The target is Immunity protein 50 of a polymorphic toxin system from Pseudomonas, or possibly one domain of it.

Target sequence: MKHWNDLDGTIFFNKLFKQPVEIGKAYIHSLRIENDNNDLGIGFDIPEFPECLPEKWKDKGYNACRIGLTCSEISDLKIINLPIREVFLITIKQENEYFFLAAKSKNASIEFKTRWLSLSGPSVYMNCPGPEDYDWSDEI

Starting minibinder sequence: MRLRIRLPPDQKLIVELDWNPRRGRWTIRIRLRSGDSPPKTVRLETDPADLNADLEAAIRAVI

Folding the sequences together gives this model.
Amino acid sequence: MKHWNDLDGTIFFNKLFKQPVEIGKAYIHSLRIENDNNDLGIGFDIPEFPECLPEKWKDKGYNACRIGLTCSEISDLKIINLPIREVFLITIKQENEYFFLAAKSKNASIEFKTRWLSLSGPSVYMNCPGPEDYDWSDEI
Amino acid sequence: MRLRIRLPPDQKLIVELDWNPRRGRWTIRIRLRSGDSPPKTVRLETDPADLNADLEAAIRAVI
């Protein structure tokens, strides 16, 4: 898959961006793993910011955008280091009955298969980091 | 860190990580449910440099 827009759950997402948004670099801000239902939730900060803001978001000083993925019936979950404040490259491949998701950074990797996959969000917030909280130019 | 966790069929593990940008820290929450027994829980905050070690230790403490 090439764009976040290609996923299920993107009706709201598609209204906020003038062009398709490529799946690529992200920082991870949340991870939820549930073996009971084989569910996984993962949240990303992305470098793009909505161009077509809803009125409620205008003039609030928001400067950061995040999305989530809700994954059901996951398998083959592998986590190698989960470091903290580094950029990941996200890839999603559609196989026959499953999606294969990989999030890889210089020092870490999260990989799994999921049968169902949907996007949640986006949402926006004010990120007031110290300098260099996000470095989108970092090598992966 | 690579974690391989084998749970008995009646055990359900929930792991949650959340980044707090204002405090520059991760919140780790872990819950293990075992049949009808009360769940075992761990909650802590950790610095980014310690996340992998603290997560692994927290998981091992409940399983």
């Amino acid at each position: 898959m090439k764009h976040w827009n290609d996923l299920d759950g993107t009706i709201f997402f598609n209204k906020l961006f003038k062009q398709p948004v490529e799946i690529g670099k992200a920082y991870i801000h949340s991870l939820r793993i549930e073996n009971d239902n084989n569910d996984l939730g993962i949240g990303f900060d992305i470098p793009e910011f909505p161009e077509c803001l809803p009125e409620k978001w205008k003039d609030k000083g928001y400067n950061a955008c995040r999305i989530g993925l809700t994954c059901s019936e996951i398998s083959d979950l592998k986590i190698i280091n989960l470091p903290i404040r580094e950029v990941f490259l996200i890839t999603i491949k559609q196989e026959n009955e499953y999606f294969f998701l990989a999030a890889k950074s210089k020092n870490a990797s999260i990989e799994f298969k999921t049968r169902w996959l949907s996007l949640s969000g986006p949402s926006v917030y004010m990120n007031c980091p110290g300098p260099e909280d996000y470095d989108w130019s970092d090598e992966i | 860190m690579r974690l391989r966790i084998r749970l008995p069929p009646d055990q359900k593990l929930i792991v949650e990580l959340d980044w707090n940008p204002r405090r520059g820290r991760w919140t780790i929450r872990i819950r293990l449910r075992s049949g009808d027994s009360p769940p075992k829980t761990v909650r802590l905050e950790t610095d980014p440099a310690d996340l992998n070690a603290d997560l692994e230790a927290a998981i091992r403490a409940v399983i």

All structures and effects on binding described here are a structure prediction model's best guesses, and none has been measured.

## Mutant 1: R33L

What does R33L, in the binder's second strand, do to the starting design?

Result: The mutant is inferior by the score and is set aside. Neither Arg33 nor the leucine holds a steady contact with the target, so direct contacts do not explain the loss. Removing a positive charge near the target's acidic Asp36 may contribute.

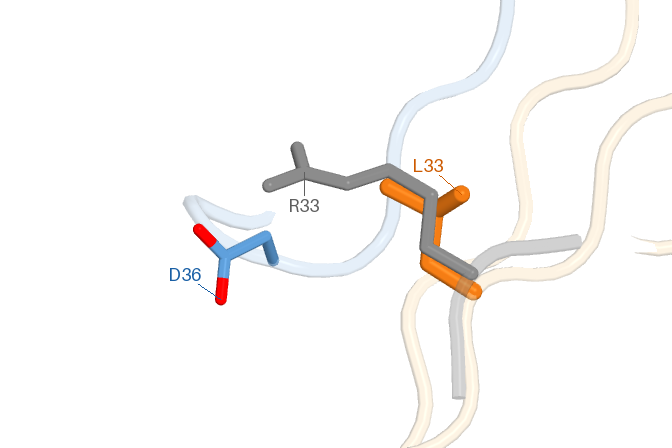
R33L beside target Asp36, with the old side chain in gray, the new one in orange and the target in blue. Here and below, any dashes link polar atoms that lie close in one sampled model; a bond that most other predictions lack is treated as absent in the text.

## Mutant 2: D18P

How does the design respond to D18P in the binder's first strand?

Result: The predicted loss is large, and the starting design stays. Asp18 only grazes the target's His29 and Ser30, yet with proline the model cannot place the binder reliably. The flanking Leu17 and Trp19 form backbone hydrogen bonds with the target's Leu31 and His29. Proline has no amide hydrogen and restricts the backbone, so it probably distorts this paired strand.

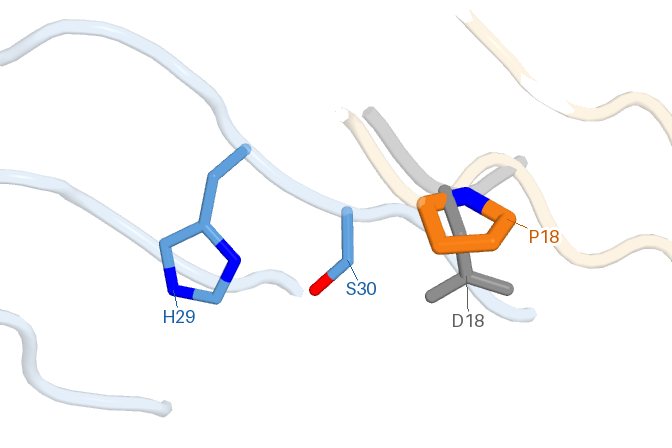
D18P with target His29 and Ser30.

## Mutant 3: E16M

What follows when E16M puts an uncharged side chain in the first strand?

Result: The calculation favors this mutant, which becomes the best design so far. Glu16 lies against the target's Arg32 and forms a salt bridge with it, while methionine keeps only the packing. Its flexible, nonpolar chain may suit the hydrocarbon part of the arginine, though the contacts alone do not account for the gain.

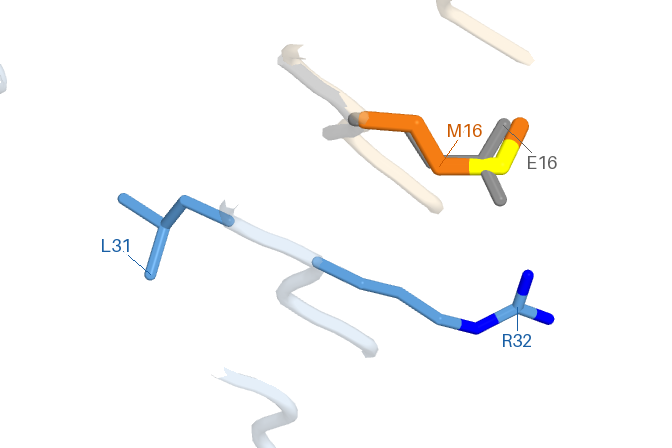
E16M with target Leu31 and Arg32.

## Mutant 4: M1L, Q11D, L13H, N52K

How do M1L at the N-terminus, Q11D and L13H in the first strand, and N52K in the helix fare together?

Result: They are predicted to destabilize the complex greatly and are dropped. Beforehand, the backbones of Gln11 and Leu13 hydrogen-bond to the target's Asn35, and Met1 rests on its Leu82. Asn52 packs against the target's Asn81 and Leu82 and hydrogen-bonds to the Leu82 backbone. The mutant has no dependable binding pose. Disturbing both regions at once may be too much, but no single replacement can be blamed.

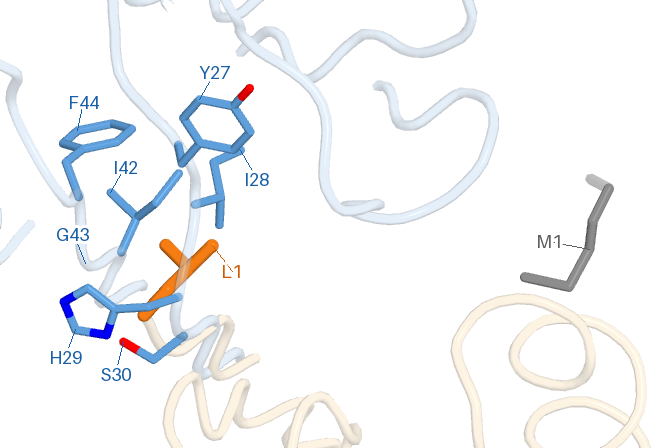
M1L, with the mutant overlaid on the earlier pose, near target Tyr27, Ile28, His29, Ser30 and Phe44.

## Mutant 5: I14L, V15I, M16E, G24R

What is the effect of I14L, V15I and M16E in the first strand, combined with G24R in the second?

Result: The set brings a predicted gain, and all four replacements are carried forward. Ile14 packs on the target's Glu34, whereas Leu14 reaches Arg32 as well. Ile15 keeps the backbone pairing that valine makes with the target's Ile33, and the restored Glu16 regains its salt bridge to Arg32. Gly24 has no lasting contact, but Arg24 forms a salt bridge with the target's Asp133. That new charge pair is a plausible contributor, although its effect is not isolated.

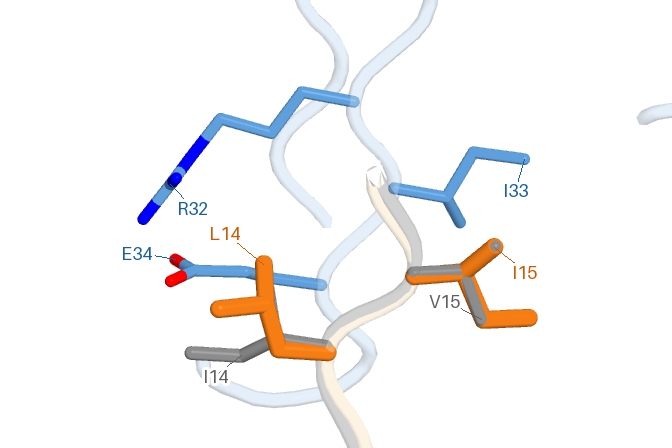
I14L and V15I with target Arg32, Ile33 and Glu34.

## Mutant 6: K12E

What happens when K12E reverses a charge in the first strand?

Result: It is expected to hurt binding severely and is not kept. Lys12 sits against the target's Asp36, and with glutamate the model finds no convincing arrangement of the two proteins. Repulsion between neighboring carboxylates is the likely reason.

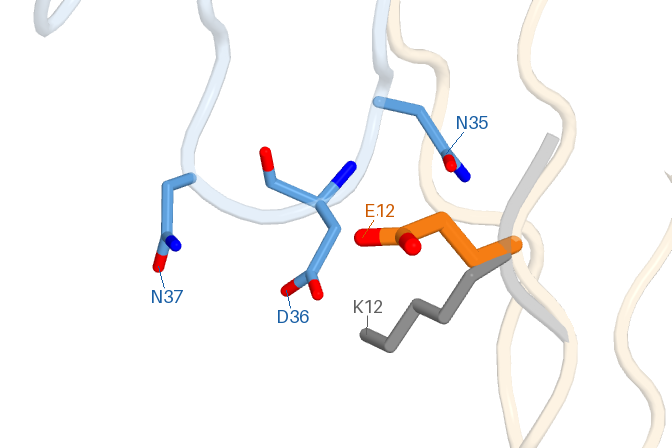
K12E, with the mutant overlaid on the earlier pose, beside target Asn35, Asp36 and Asn37.

## Mutant 7: L55F

What does the aromatic replacement L55F do in the binder's helix?

Result: This mutant is superior by the score and becomes the best design so far. Leu55 makes no consistent contact with the target, while the larger Phe55 reaches its Leu82. The binder's Leu17 also picks up packing against Leu82. The ring probably completes a hydrophobic cluster around this loop residue.

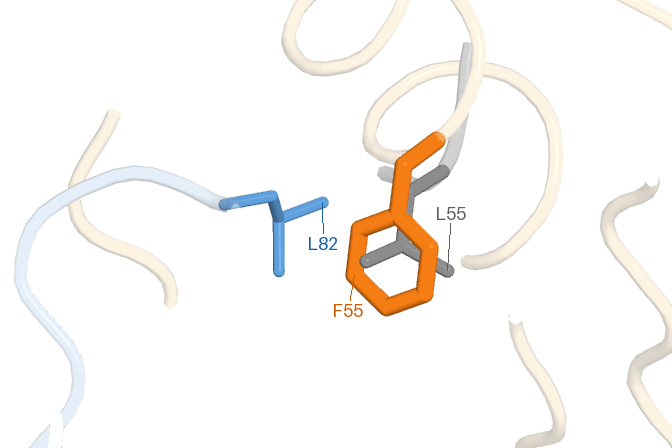
L55F with target Leu82.

## Mutant 8: L17F

What comes of L17F, which puts an aromatic ring in the first strand?

Result: The score is essentially unchanged, so Leu17 stays. Both residues pair through the backbone with the target's Leu31 and pack against its Leu31 and Leu82. Elsewhere, the binder's Leu51 loses touch with the target's Ile84. The site seems to have room for a ring without rewarding it.

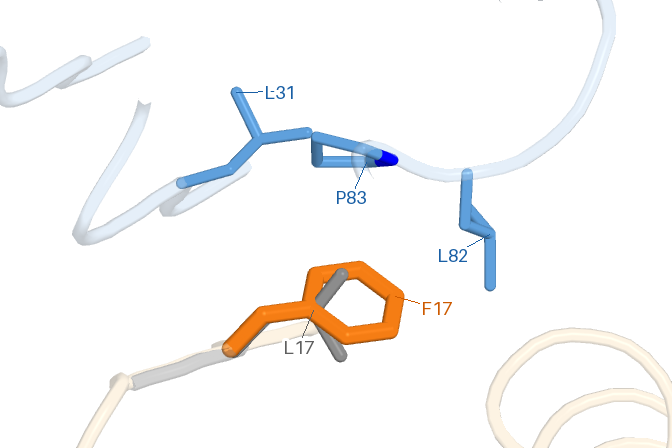
L17F with target Leu31, Leu82 and Pro83.

## Mutant 9: L14V

How does shortening a first-strand side chain with L14V affect the design?

Result: The calculation has no real preference, and Leu14 is retained. Valine still packs on the target's Glu34 but no longer reaches Arg32. That extra reach therefore appears to be worth little.

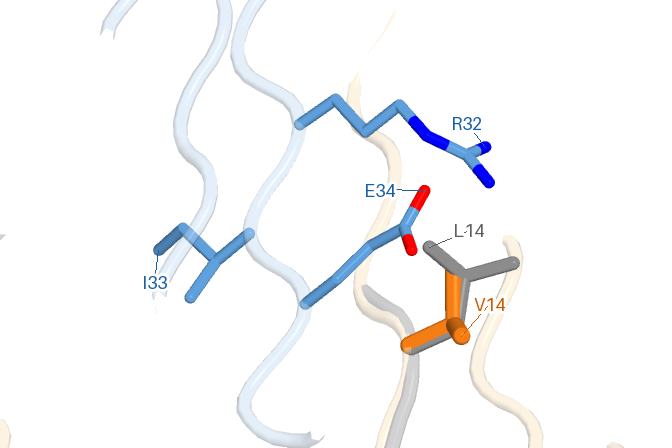
L14V with target Arg32, Ile33 and Glu34.

## Mutant 10: T41S

What does T41S do in the binder's third strand?

Result: The prediction is about the same, and Thr41 stays. Neither threonine nor serine engages the target, so the loss of a methyl group here presumably leaves the interface undisturbed.

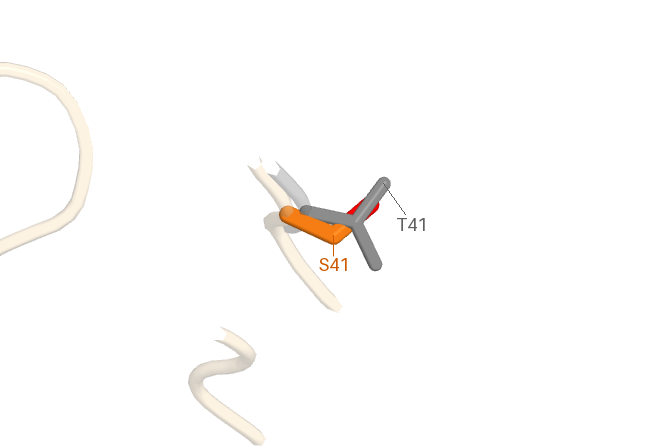
T41S, with no target residue close enough to be drawn.

## Mutant 11: L51M

How does the helix replacement L51M compare with the best design so far?

Result: The two are roughly level by the score, so Leu51 remains. Leucine packs against the target's Leu82 and Ile84, and methionine against Leu82 alone. A nonpolar side chain that covers Leu82 seems sufficient here.

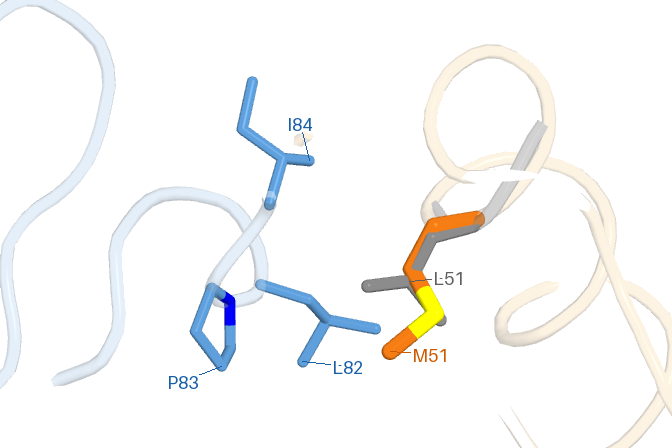
L51M with target Leu82, Pro83 and Ile84.

## Mutant 12: W26D

What is the outcome of W26D in the second strand?

Result: The calculation strongly disfavors it, and Trp26 is kept. The broad indole ring packs against the target's His29, Pro83, Ile84 and Arg85, while aspartate holds on to none of them. The binder's Pro21 also comes away from the target's Tyr125. A short, charged side chain probably cannot fill the space between the target's strand and loop.

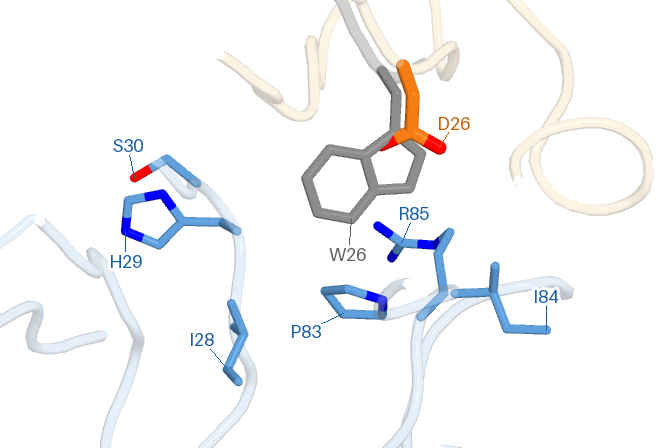
W26D with target Ile28, His29, Ser30, Pro83, Ile84 and Arg85.

## Mutant 13: K12N

What happens when K12N makes this first-strand position neutral?

Result: There is no clear predicted gain or loss, and Lys12 stays. Asparagine gives up the salt bridge to the target's Asp36 but still packs against it. Taken with K12E, this suggests that avoiding a negative charge matters more than supplying a positive one.

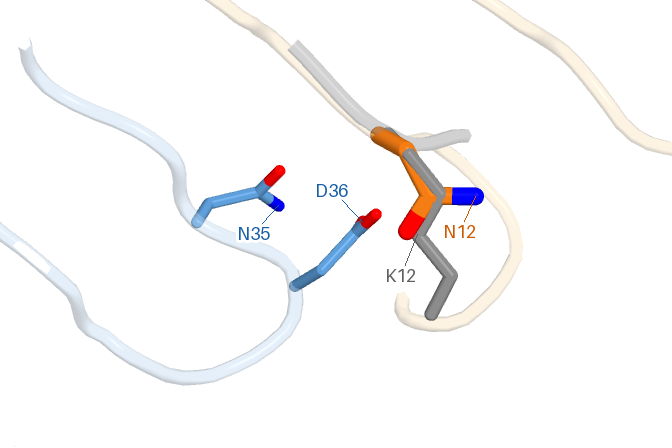
K12N with target Asn35 and Asp36.

## Mutant 14: E16K

How does the first strand respond to the charge reversal E16K?

Result: The calculation treats it as about neutral, so Glu16 remains. Lysine loses the salt bridge to the target's Arg32 but continues to lie against it. Glutamate, methionine and lysine all pack there, which suggests that a long side chain counts for more than its charge.

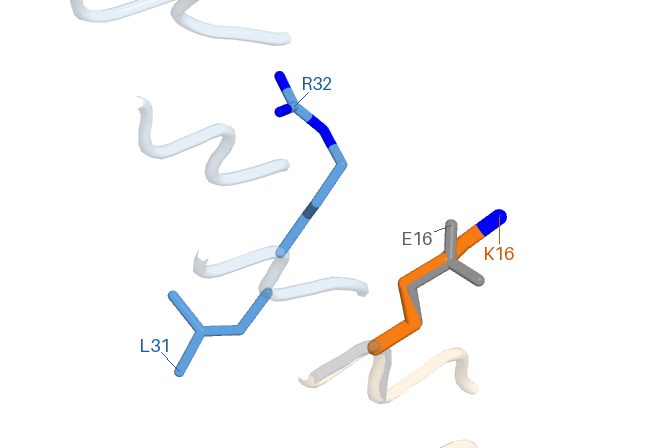
E16K with target Leu31 and Arg32.

## Mutant 15: L14V, P21K, L51M, N52S

What do L14V in the first strand, P21K in the following loop, and L51M and N52S in the helix do together?

Result: The mutant is far inferior by the score and is discarded. Val14 keeps the target's Glu34 but loses Arg32. Lys21 packs on the target's Tyr125, as proline does, and adds a hydrogen bond to Asn127. Met51 contacts the target's Pro83 instead of Leu82 and Ile84, and Ser52 loses asparagine's hold on Asn81 and Leu82. The binder's Leu17 gains contact with Pro83, while Met1 loses its backbone hydrogen bond to Asn81.

Since L14V and L51M are each neutral alone, suspicion falls on N52S, P21K or the combination. A looser grip on the target's Asn81 and Leu82 is one plausible explanation.

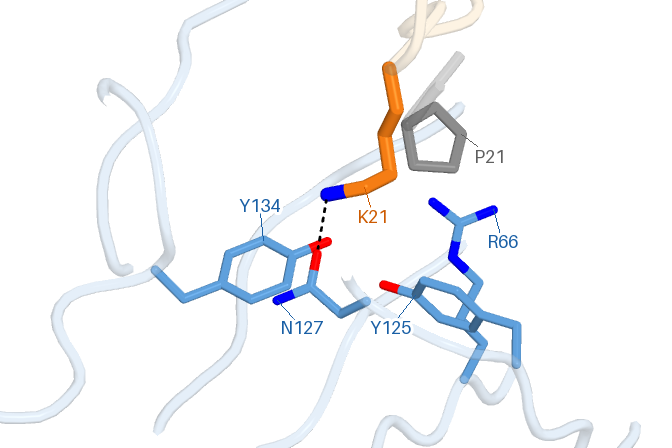
P21K with target Arg66, Tyr125, Asn127 and Tyr134.

## Mutant 16: L14I

What does L14I, a change of branching in the first strand, do?

Result: It is expected neither to help nor to hurt appreciably, and Leu14 stays. Like valine, isoleucine packs on the target's Glu34 and misses Arg32. The position appears to accept any of these branched nonpolar residues.

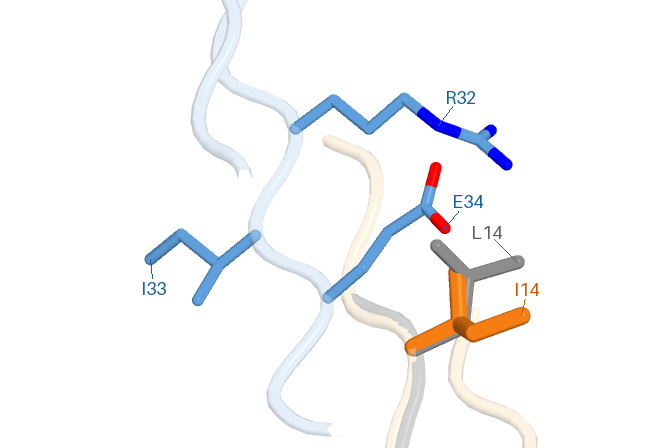
L14I with target Arg32, Ile33 and Glu34.

## Mutant 17: L7F, L14M, E16K, L17Y

How does the loop replacement L7F fare alongside L14M, E16K and L17Y in the first strand?

Result: Together they give a large predicted loss and are not adopted. Leu7 only brushes the target's Asn35, whereas Phe7 packs against its Ile33, Asn35 and Ile74. Met14 keeps Glu34 but loses Arg32, and Lys16 packs on Arg32 without a salt bridge. Tyr17 retains leucine's contacts and adds the target's Pro83, which the binder's Trp26 no longer touches.

The contacts do not clearly explain the loss. E16K is neutral alone and position 17 tolerates phenylalanine, so the tyrosine hydroxyl, the bulk of Phe7 or the combination may be responsible, but none is tested separately.

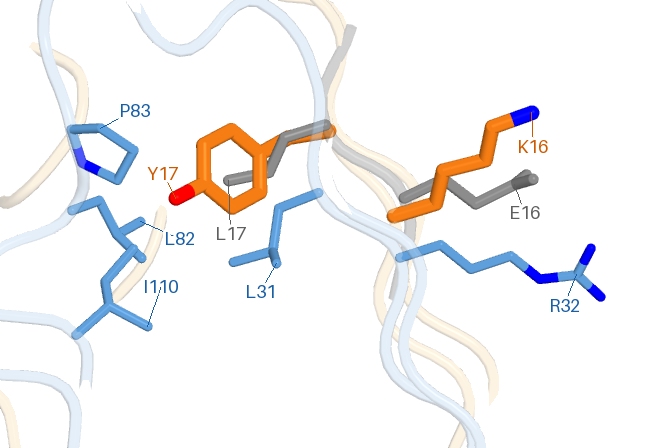
L17Y and E16K with target Leu31, Arg32, Leu82, Pro83 and Ile110.

## The overall best design

Mutant 7 is the overall best. It differs from the start by I14L, V15I, G24R and L55F, is far superior to it by the score, and has a confidently predicted interface.

Final sequence: MRLRIRLPPDQKLLIELDWNPRRRRWTIRIRLRSGDSPPKTVRLETDPADLNADFEAAIRAVI

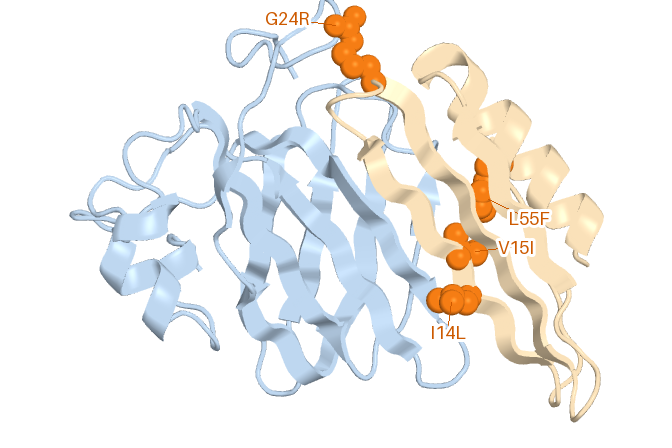
The final complex, with the target in pale blue, the binder in pale orange and the side chains that differ from the start as orange spheres.

## What this target wants from a binder

The predictions favor a regular strand in which the backbones of binder residues 13, 15, 17 and 19 pair with the target's Asn35, Ile33, Leu31 and His29. Proline at position 18 is strongly disfavored. Along this strand, position 14 accepts leucine, isoleucine or valine, and position 16 takes long side chains of varied charge against the target's Arg32.

They also favor nonpolar cover for the target's loop from Leu82 to Arg85. Phenylalanine at binder position 55 gives a predicted gain, leucine or phenylalanine serves at 17, and leucine or methionine at 51. The large ring of Trp26 is best kept, as aspartate is a very poor substitute. Asn52, which hydrogen-bonds to this loop, also looks worth keeping, although it is changed only in combinations.

Near the target's acidic residues, the modelled preference is for positive or neutral side chains. Binder position 12 takes lysine or asparagine beside Asp36, but glutamate should be avoided. Arg33 is favored over leucine and forms a salt bridge with Asp36 in the final model. Arg24 pairs with the target's Glu132 there, and with Asp133 earlier, though its individual benefit remains uncertain.